Designing a minibinder against corrinoid adenosyltransferase

The target is corrinoid adenosyltransferase from Oleidesulfovibrio alaskensis.

Target sequence: MLLIHTGNGKGKTTASIGIAIRALGQQMRVGFGQFMKRDGQAGEQNMLKQLLNDNFHAEGLGFFTREEDRKIHAAAAEKLVSWASAKLENLDLLVLDEALYALGCGLVSQAQLQGLIDKAGACGTHLVLSGRGLPGWLEKQADTVTEMTEVKHAYKSGVPATRGIEF

Starting binder: QISKEEAKEMLREYLRRELGKDYTIRLEIKLNGDVEVLYLYVEYDKDLPEKELEKVDEAFEKFMEWFMENPSNLFLVALVEKQ

Predicted complex (target, then binder):
């Protein structure tokens, strides 16, 4: 199956972690890759490394802040794409966190992501993609799309993210 | 929801608070397929020492981390741009 967690509200990564945990509980082989995020950046990485070992990958360089750095950030994204492609045939489920953000800001091409989707289908591997900015060509291929929508939120400029809840 | 101009002002005020300067910010809308992407380019003066530029980069990363962890209707990319 192809599953997408998107929308403007919180919970996209958390929902993807939830699916990974459920799959592990059913003795499935699970992989989890994160675009953009540095190793050690987010709290879930500590637990995902313990649970998944070398089926966890986060070699992002964080948010790029200069257009001239696009090439090195795209190279990091390419490494994750290659890792995912090599893992797919040995996994029952693969999560690619922030894949939609990487696609939207041009660090991953449509052709690269389509290649992963095609290979996952050929291998019978479930693929979960997360992030903001769901393009129509991807939406049309998805079996399930879950949109996280803000119902109530105290949004203020400069308010720090809450440890353990948001990172 | 926040508007594109509100996001620009949020970034400007954040940088003023963290770095003590009012930066000029250029707003650009780009389409990647049917996805609308808001680019905010922060213009910095001329020959900033590398140490000062590093402070700007750090402030950008913290702002983006906060922005991505909070609900928003915008797909935002913030970049440093030489004048």
């Amino acid at each position: 199956m192809l599953l997408i967690h998107t929308g403007n509200g919180k919970g996209k990564t958390t929902a993807s972690i939830g699916i990974a945990i459920r799959a592990l509980g059913q003795q499935m082989r699970v992989g989890f890759g994160q675009f953009m995020k540095r190793d050690g950046q987010a709290g879930e990485q500590n637990m995902l490394k313990q649970l998944l070992n070398d089926n966890f990958h986060a070699e992002g360089l964080g948010f790029f802040t200069r257009e001239e750095d696009r090439k090195i950030h795209a190279a990091a994204a390419e490494k994750l794409v290659s890792w995912a492609s090599a893992k797919l045939e040995n996994l029952d489920l693969l999560v690619l966190d922030e894949a939609l953000y990487a696609l939207g800001c041009g660090l991953v091409s449509q052709a690269q992501l389509q290649g992963l989707i095609d290979k996952a289908g050929a291998c019978g591997t479930h693929l979960v993609l997360s992030g903001r900015g769901l393009p129509g060509w991807l939406e049309k291929q998805a079996d399930t799309v879950t949109e996280m929508t803000e119902v109530k939120h105290a949004y203020k400029s400069g308010v720090p993210a809450t440890r353990g809840i948001e990172f | 929801q926040i508007s594109k101009e509100e996001a620009k002002e949020m970034l400007r005020e954040y940088l003023r608070r963290e770095l003590g300067k009012d930066y000029t910010i250029r707003l650009e809308i780009k389409l990647n397929g049917d996805v609308e992407v808001l680019y905010l380019y922060v213009e910095y003066d001329k020959d900033l020492p590398e140490k000062e530029l590093e402070k700007v980069d750090e402030a950008f990363e913290k702002f983006m981390e906060w922005f991505m962890e909070n609900p928003s209707n915008l797909f935002l990319v913030a970049l440093v741009e030489k004048q």

Nothing here was measured: all structures and effects on binding are computed predictions.

Does changing aspartate 57 to glutamate, glutamate 61 to glutamine, phenylalanine 67 to valine and leucine 79 to phenylalanine make the starting binder better or worse? In its second helix, Asp57 bonds to target Thr65 and Arg66, Glu61 pairs with target Arg38, and the Phe67 backbone bonds to target Arg132. Leu79, on the third strand, rests against target Phe64, Thr65 and Arg66.

Result: Worse; predicted binding drops, so the start remains the current lead. Glu57 and Phe79 keep the old contacts, but Gln61 trades its salt bridge for contact with target Phe63, and Val67 only grazes target Arg132. Either loss could matter.

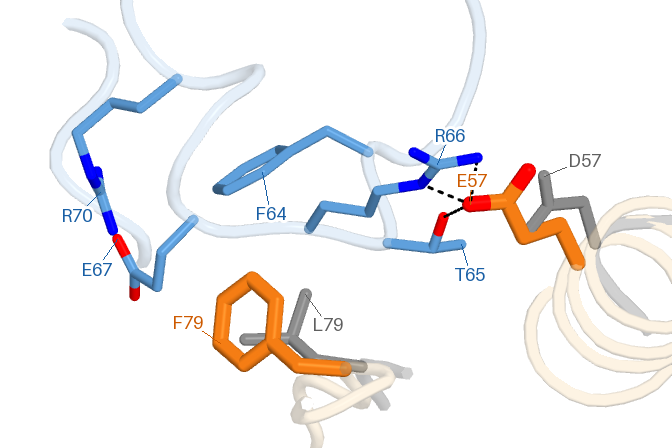
Leucine 79 to phenylalanine and aspartate 57 to glutamate near target Thr65 and Arg66, with old side chains gray, new ones orange and target residues blue. Throughout, dashed lines are the polar contacts of just the one model drawn; the text follows the consensus of the predictions, so the two can differ.

Would tyrosine 39 to phenylalanine with valine 77 to glutamate help? Both are strand residues: Tyr39 brushes target Arg70 and Cys105, and Val77 brushes target Phe64, Tyr101 and Cys105.

Result: Probably not; the prediction is worse. Glu77 gains a salt bridge to target Arg70, but binder Asn32 stops resting on target Gly104. A charge in these largely nonpolar surroundings may cost more than the bridge repays.

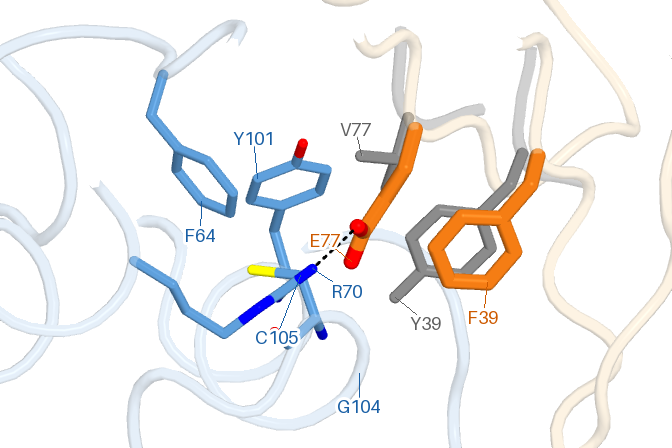
Valine 77 to glutamate and tyrosine 39 to phenylalanine near target Arg70, Tyr101 and Cys105.

What would you expect from methionine 64 to tyrosine, phenylalanine 75 to glutamine, alanine 78 to valine and valine 80 to alanine? Helical Met64 leans on target Phe63. On the third strand, Phe75 lies against target Tyr101, Gly104, Arg132 and Gly133, Ala78 grazes target Phe64 and Thr65, and Val80 bonds to that threonine, backbone to backbone.

Result: Probably weaker binding, the model predicts. Tyr64 adds hydrogen bonds, but Gln75 retains only target Tyr101. Losing a broad ring against exposed glycines is one plausible cause.

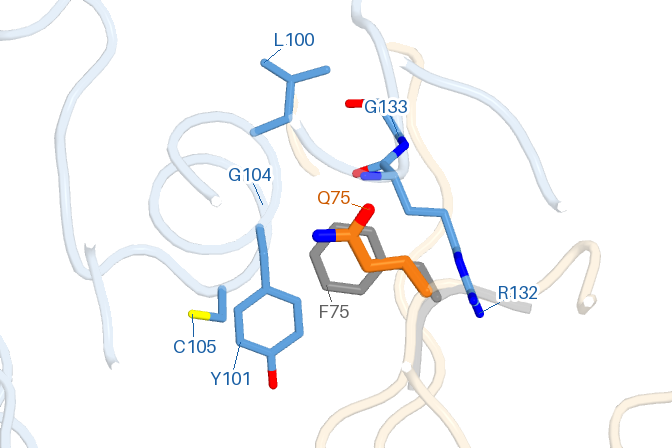
Phenylalanine 75 to glutamine among target Tyr101, Gly104, Arg132 and Gly133.

Is a mutant with tyrosine 41 to phenylalanine and alanine 78 to leucine at least as good as the current lead? Tyr41, on the second strand, has no lasting target contact, and Ala78 only skims target Phe64 and Thr65.

Result: Yes, it is predicted to surpass it, and becomes the current lead. Neither position gains a contact, although binder Asn70 now meets target His153. The contacts explain little; the binder's own packing may improve.

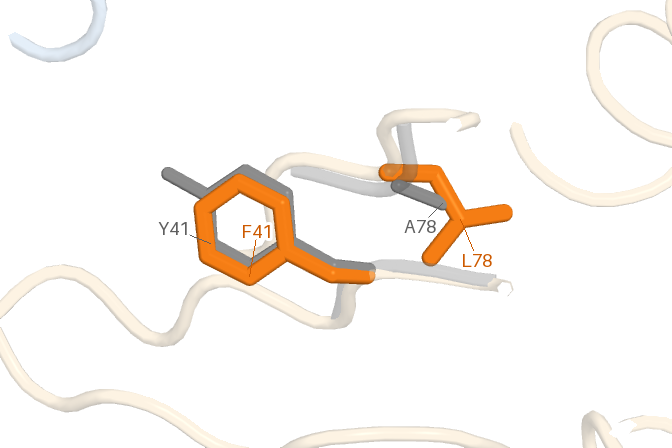
Alanine 78 to leucine and tyrosine 41 to phenylalanine, with no target residue close enough to draw.

Do aspartate 57 to glutamate, proline 71 to tyrosine, asparagine 73 to aspartate and leucine 79 to isoleucine leave predicted binding better or worse? Asp57 and Leu79 both meet target Thr65 and Arg66. In the loop after the second helix, Pro71 nestles against target Gly9, Glu150 and His153, while Asn73 grazes target Asn8.

Result: Worse, by prediction. Tyr71 turns to target Tyr155 and Lys156, and binder Asn70 and Ser72 lose backbone bonds to target Arg132 and Asn8, respectively. Ile79 also lets go of target Arg66. A disturbed loop may be responsible.

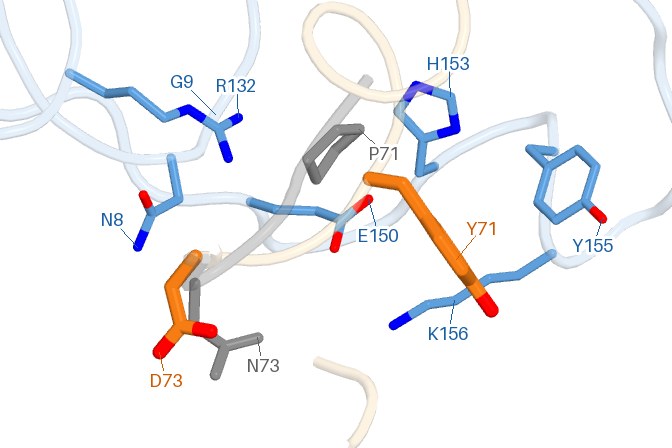
Proline 71 to tyrosine and asparagine 73 to aspartate near target Asn8, His153, Tyr155 and Lys156.

Is a mutant with lysine 30 to arginine, valine 37 to isoleucine, methionine 68 to histidine and valine 80 to alanine predicted to bind better or worse? On the strands, Lys30 has no persistent contact, Val37 grazes target Gly104, and Val80 bonds to the target Thr65 backbone. Helical Met68 touches target Phe63, Tyr101 and Arg132.

Result: Better; predicted binding improves, and this becomes the current lead. His68 stays against target Phe63 and Tyr101 while hydrogen-bonding to target Glu98, which suits a site both aromatic and acidic. Ile37 settles onto target Gly104, and binder Tyr39 and Glu61 gain hydrogen bonds to target Arg70 and Phe63, respectively. Together these may outweigh placing Arg30 near the positive target Arg70.

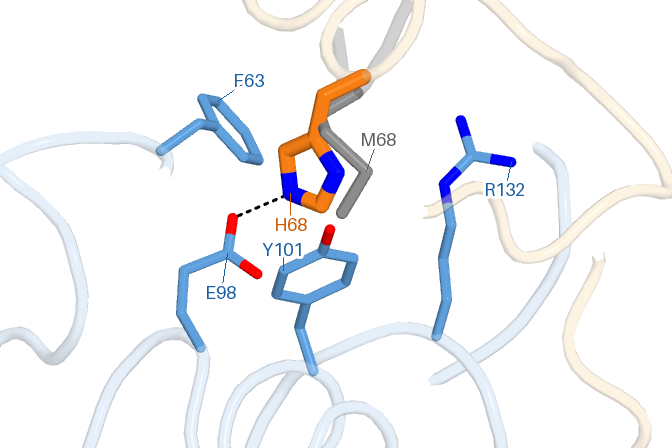
Methionine 68 to histidine beside target Phe63, Glu98, Tyr101 and Arg132.

Would proline 71 to tyrosine with leucine 76 to isoleucine improve the binder? Pro71 now sits against target Lys10, Glu150 and His153, and the backbone of strand residue Leu76 bonds to target Tyr101.

Result: Probably not; it looks worse in the model. The binder shifts, both positions lose their contacts, and binder Asn32 no longer bonds to the backbone of target Leu103 and Gly104. The altered placement may explain the drop.

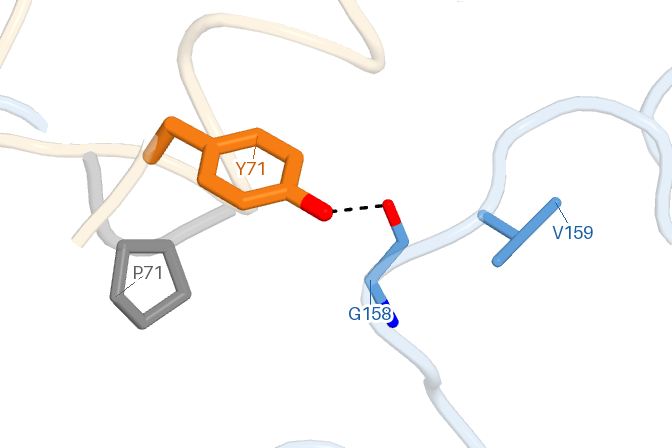
Proline 71 to tyrosine, with the old binder overlaid on the new pose and target Gly158 and Val159 drawn.

What should methionine 64 to tyrosine do alone? The methionine rests on target Phe63.

Result: It is predicted to weaken binding greatly. Tyr64 reaches target Thr65 and bonds to the target Phe64 backbone, yet binder Tyr39, Glu61 and Glu65 all lose contacts. The rigid ring probably crowds a site that flexible methionine fits, so added contacts need not mean a better interface.

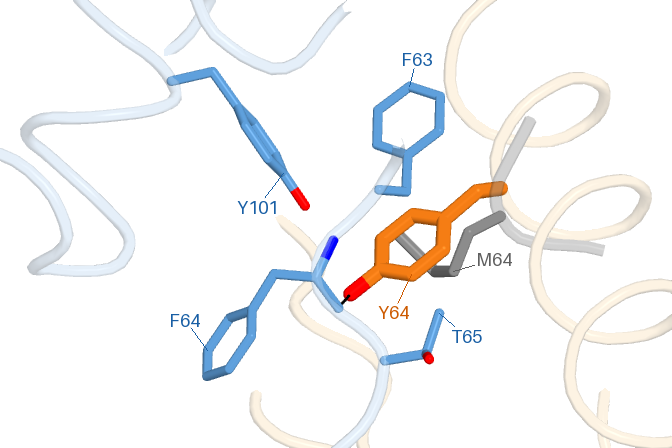
Methionine 64 to tyrosine beside target Phe63, Phe64 and Thr65.

Can glutamate 61 to arginine with alanine 80 to valine at least match the current lead? Glu61 pairs with target Arg38 and bonds to the target Phe63 backbone; Ala80 holds the backbone bond to target Thr65.

Result: No, the prediction falls short. Val80 keeps its bond, but Arg61 sets one positive charge beside another. That repulsion is the likely cost, even though binder Glu65 takes over the bridge to target Arg38.

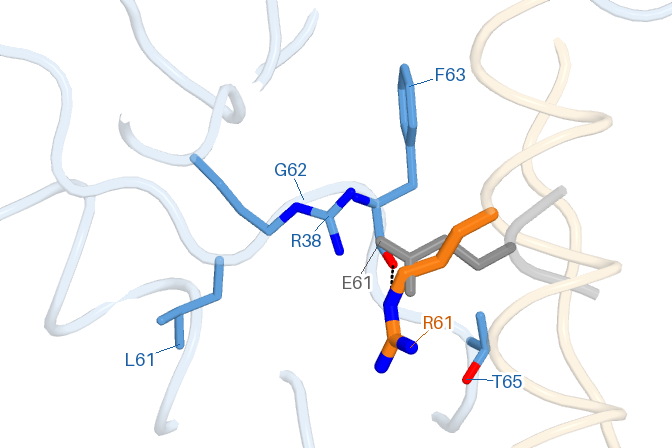
Glutamate 61 to arginine near target Arg38 and Phe63.

Is predicted binding better or worse with phenylalanine 60 to tyrosine, glutamate 61 to tyrosine, glutamate 65 to arginine and phenylalanine 75 to proline? Along the helix, Phe60 meets target Thr65, Glu61 pairs with target Arg38, and Glu65 touches target Phe63. Phe75 covers the target patch around Tyr101 and Gly133.

Result: Far worse, by prediction. The model cannot place this mutant reliably, so its contacts are unknown. Proline may disrupt the strand, and the helix loses acids near a target arginine, but the causes cannot be separated.

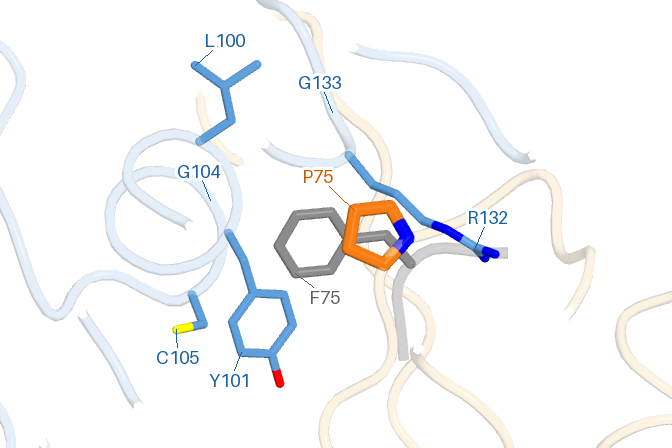
Phenylalanine 75 to proline, with target Tyr101, Gly104, Arg132 and Gly133.

How does a mutant with only phenylalanine 60 to leucine compare with the current lead? This helical phenylalanine presses on target Thr65.

Result: Better; modelled binding improves, giving a new current lead. Leu60 keeps that contact, while binder Glu50 forms a salt bridge with target Arg66 and binder Leu53 lies against it. The smaller side chain may let the helix sit closer.

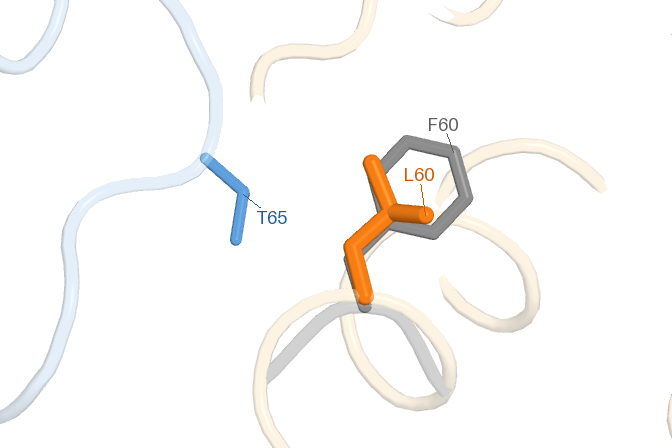
Phenylalanine 60 to leucine beside target Thr65.

Would aspartate 57 to tyrosine be an improvement? Asp57 hydrogen-bonds to target Thr65 and pairs with target Arg66.

Result: Probably not; predicted binding looks about unchanged, and the current lead stays. Tyr57 gives up both bonds and lies against target Arg66, which binder Glu50 and Leu53 release. An aromatic ring beside arginine may compensate.

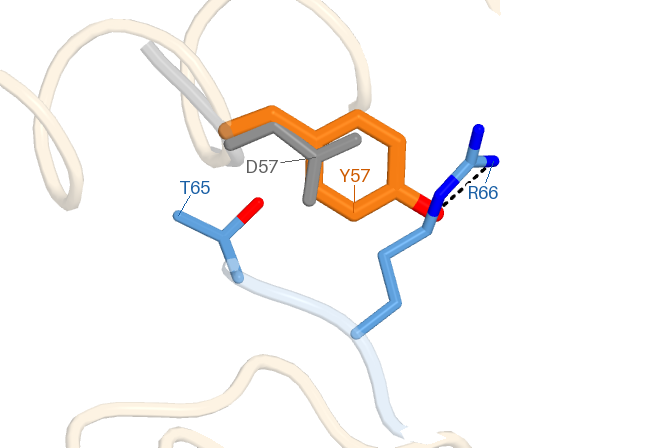
Aspartate 57 to tyrosine beside target Thr65 and Arg66.

What do you expect of proline 71 to tyrosine by itself? The proline still fits against target Lys10, Glu150 and His153.

Result: Probably weaker binding, according to the model. The binder shifts again, Tyr71 finds no lasting partner, and binder Asn32 loses its hydrogen bonds to the target backbone. This mutation suffices for a drop, perhaps because compact, rigid proline shapes the loop.

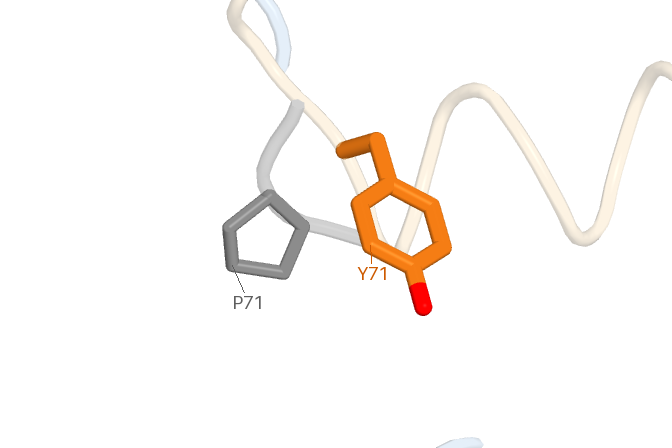
Proline 71 to tyrosine, with the old binder overlaid on the new pose and no target residue close enough to draw.

Does phenylalanine 75 to serine with leucine 79 to glutamate equal or beat the current lead? Phe75 spans target Tyr101, Gly104, Cys105, Arg132 and Gly133; Leu79 lies along target Phe64, Thr65 and Arg66.

Result: No, it is predicted to fall short. Ser75 hardly reaches its patch. Glu79 pairs with target Arg70 but also approaches the negative target Glu67. Lost packing and mixed charge effects could both contribute.

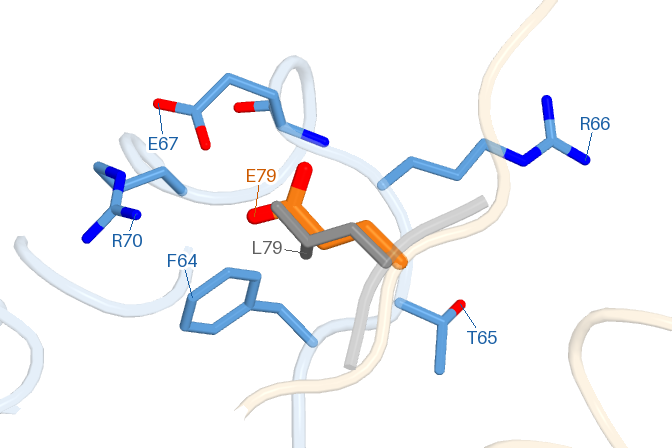
Leucine 79 to glutamate near target Phe64, Thr65, Glu67 and Arg70.

Do glutamate 50 to methionine, asparagine 70 to leucine, serine 72 to alanine and valine 77 to isoleucine leave modelled binding better or worse? Glu50 pairs with target Arg66, and Val77 touches target Phe64. Loop residues Asn70 and Ser72 bond through their backbones to target Arg132, with Ser72 also holding target Asn8.

Result: Neither; predicted binding is about equal, so the current lead stays. The salt bridge goes, but both bonds to target Arg132 survive, as backbone bonds can. Binder Asn73 takes over at target Asn8, and Ile77 adds target Cys105. Gains and losses may cancel.

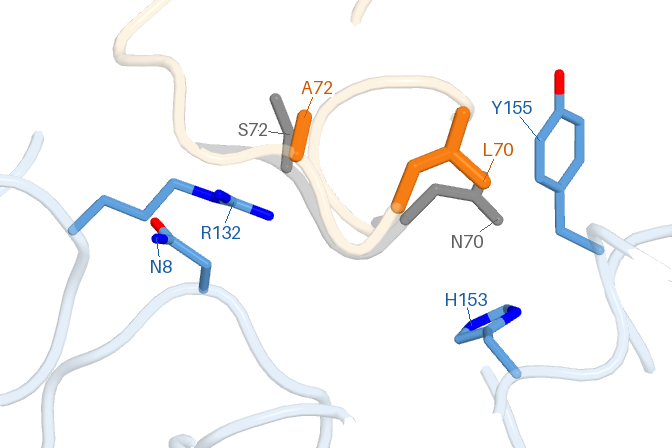
Asparagine 70 to leucine and serine 72 to alanine near target Asn8, Arg132 and Tyr155.

Is the binder better or worse with leucine 60 to isoleucine, glutamate 61 to aspartate, glutamate 69 to arginine and phenylalanine 75 to tyrosine? Leu60 meets target Thr65, Glu61 pairs with target Arg38, helical Glu69 bonds through its backbone to target Lys10, and Phe75 covers its patch around target Tyr101.

Result: Far worse; predicted binding drops sharply. Ile60 and Asp61 keep their contacts, and Tyr75 adds hydrogen bonds to the target backbone. Arg69 moves to target Glu166, while binder Trp66 and Asn70 leave target Tyr155. These changes hardly explain so large a drop, though isoleucine and aspartate both suit helices less well than the residues they replace.

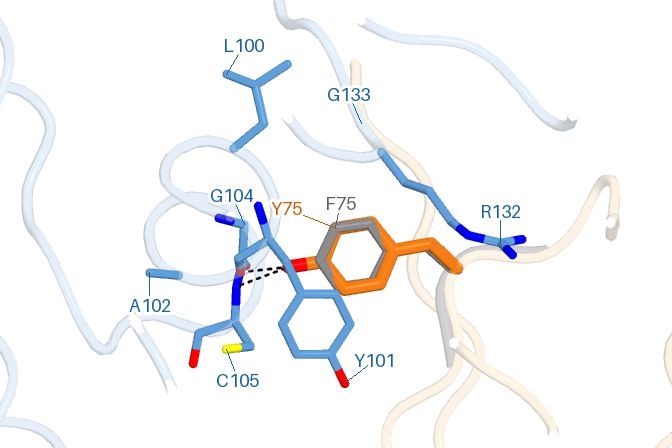
Phenylalanine 75 to tyrosine among target Tyr101, Gly104, Cys105 and Arg132.

The best design overall is the phenylalanine 60 to leucine mutant, which also carries Arg30, Ile37, Phe41, His68, Leu78 and Ala80. It is predicted to bind far better than the start, with a confidently modelled interface.

Final binder: QISKEEAKEMLREYLRRELGKDYTIRLEIRLNGDVEILYLFVEYDKDLPEKELEKVDEALEKFMEWFHENPSNLFLVLLAEKQ

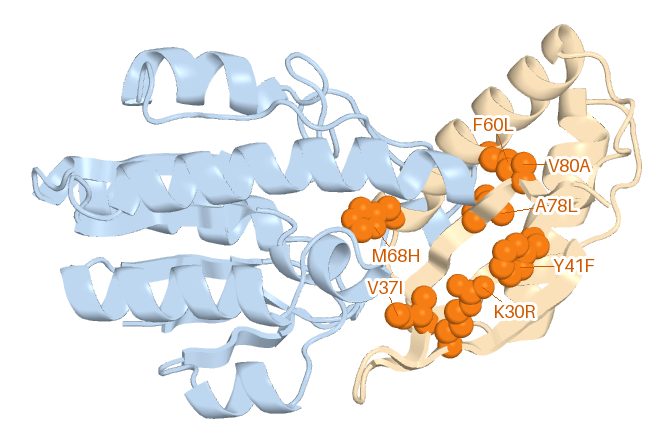
The final complex, with the target pale blue, the binder pale orange and side chains that differ from the start as orange spheres.

Against this target, the predictions favor a binder with leucine rather than phenylalanine at 60 beside target Thr65, flexible methionine at 64 on target Phe63, and proline at 71 against target Lys10, Glu150 and His153. Single mutations support these choices. Combined mutations suggest keeping glutamate at 61 for target Arg38, histidine at 68 for target Glu98, phenylalanine at 75 across the patch around target Tyr101, and nonpolar side chains at 37, 77 and 79. Hydrogen bonds from binder Asn32 and Asp34 and from the backbone at 70, 72, 76 and 80 help complete the modelled interface, while position 57 accepts aspartate or tyrosine. The predictions argue against tyrosine at 64 or 71 and, less certainly, against a positive charge at 61 or giving up nonpolar packing to gain a salt bridge.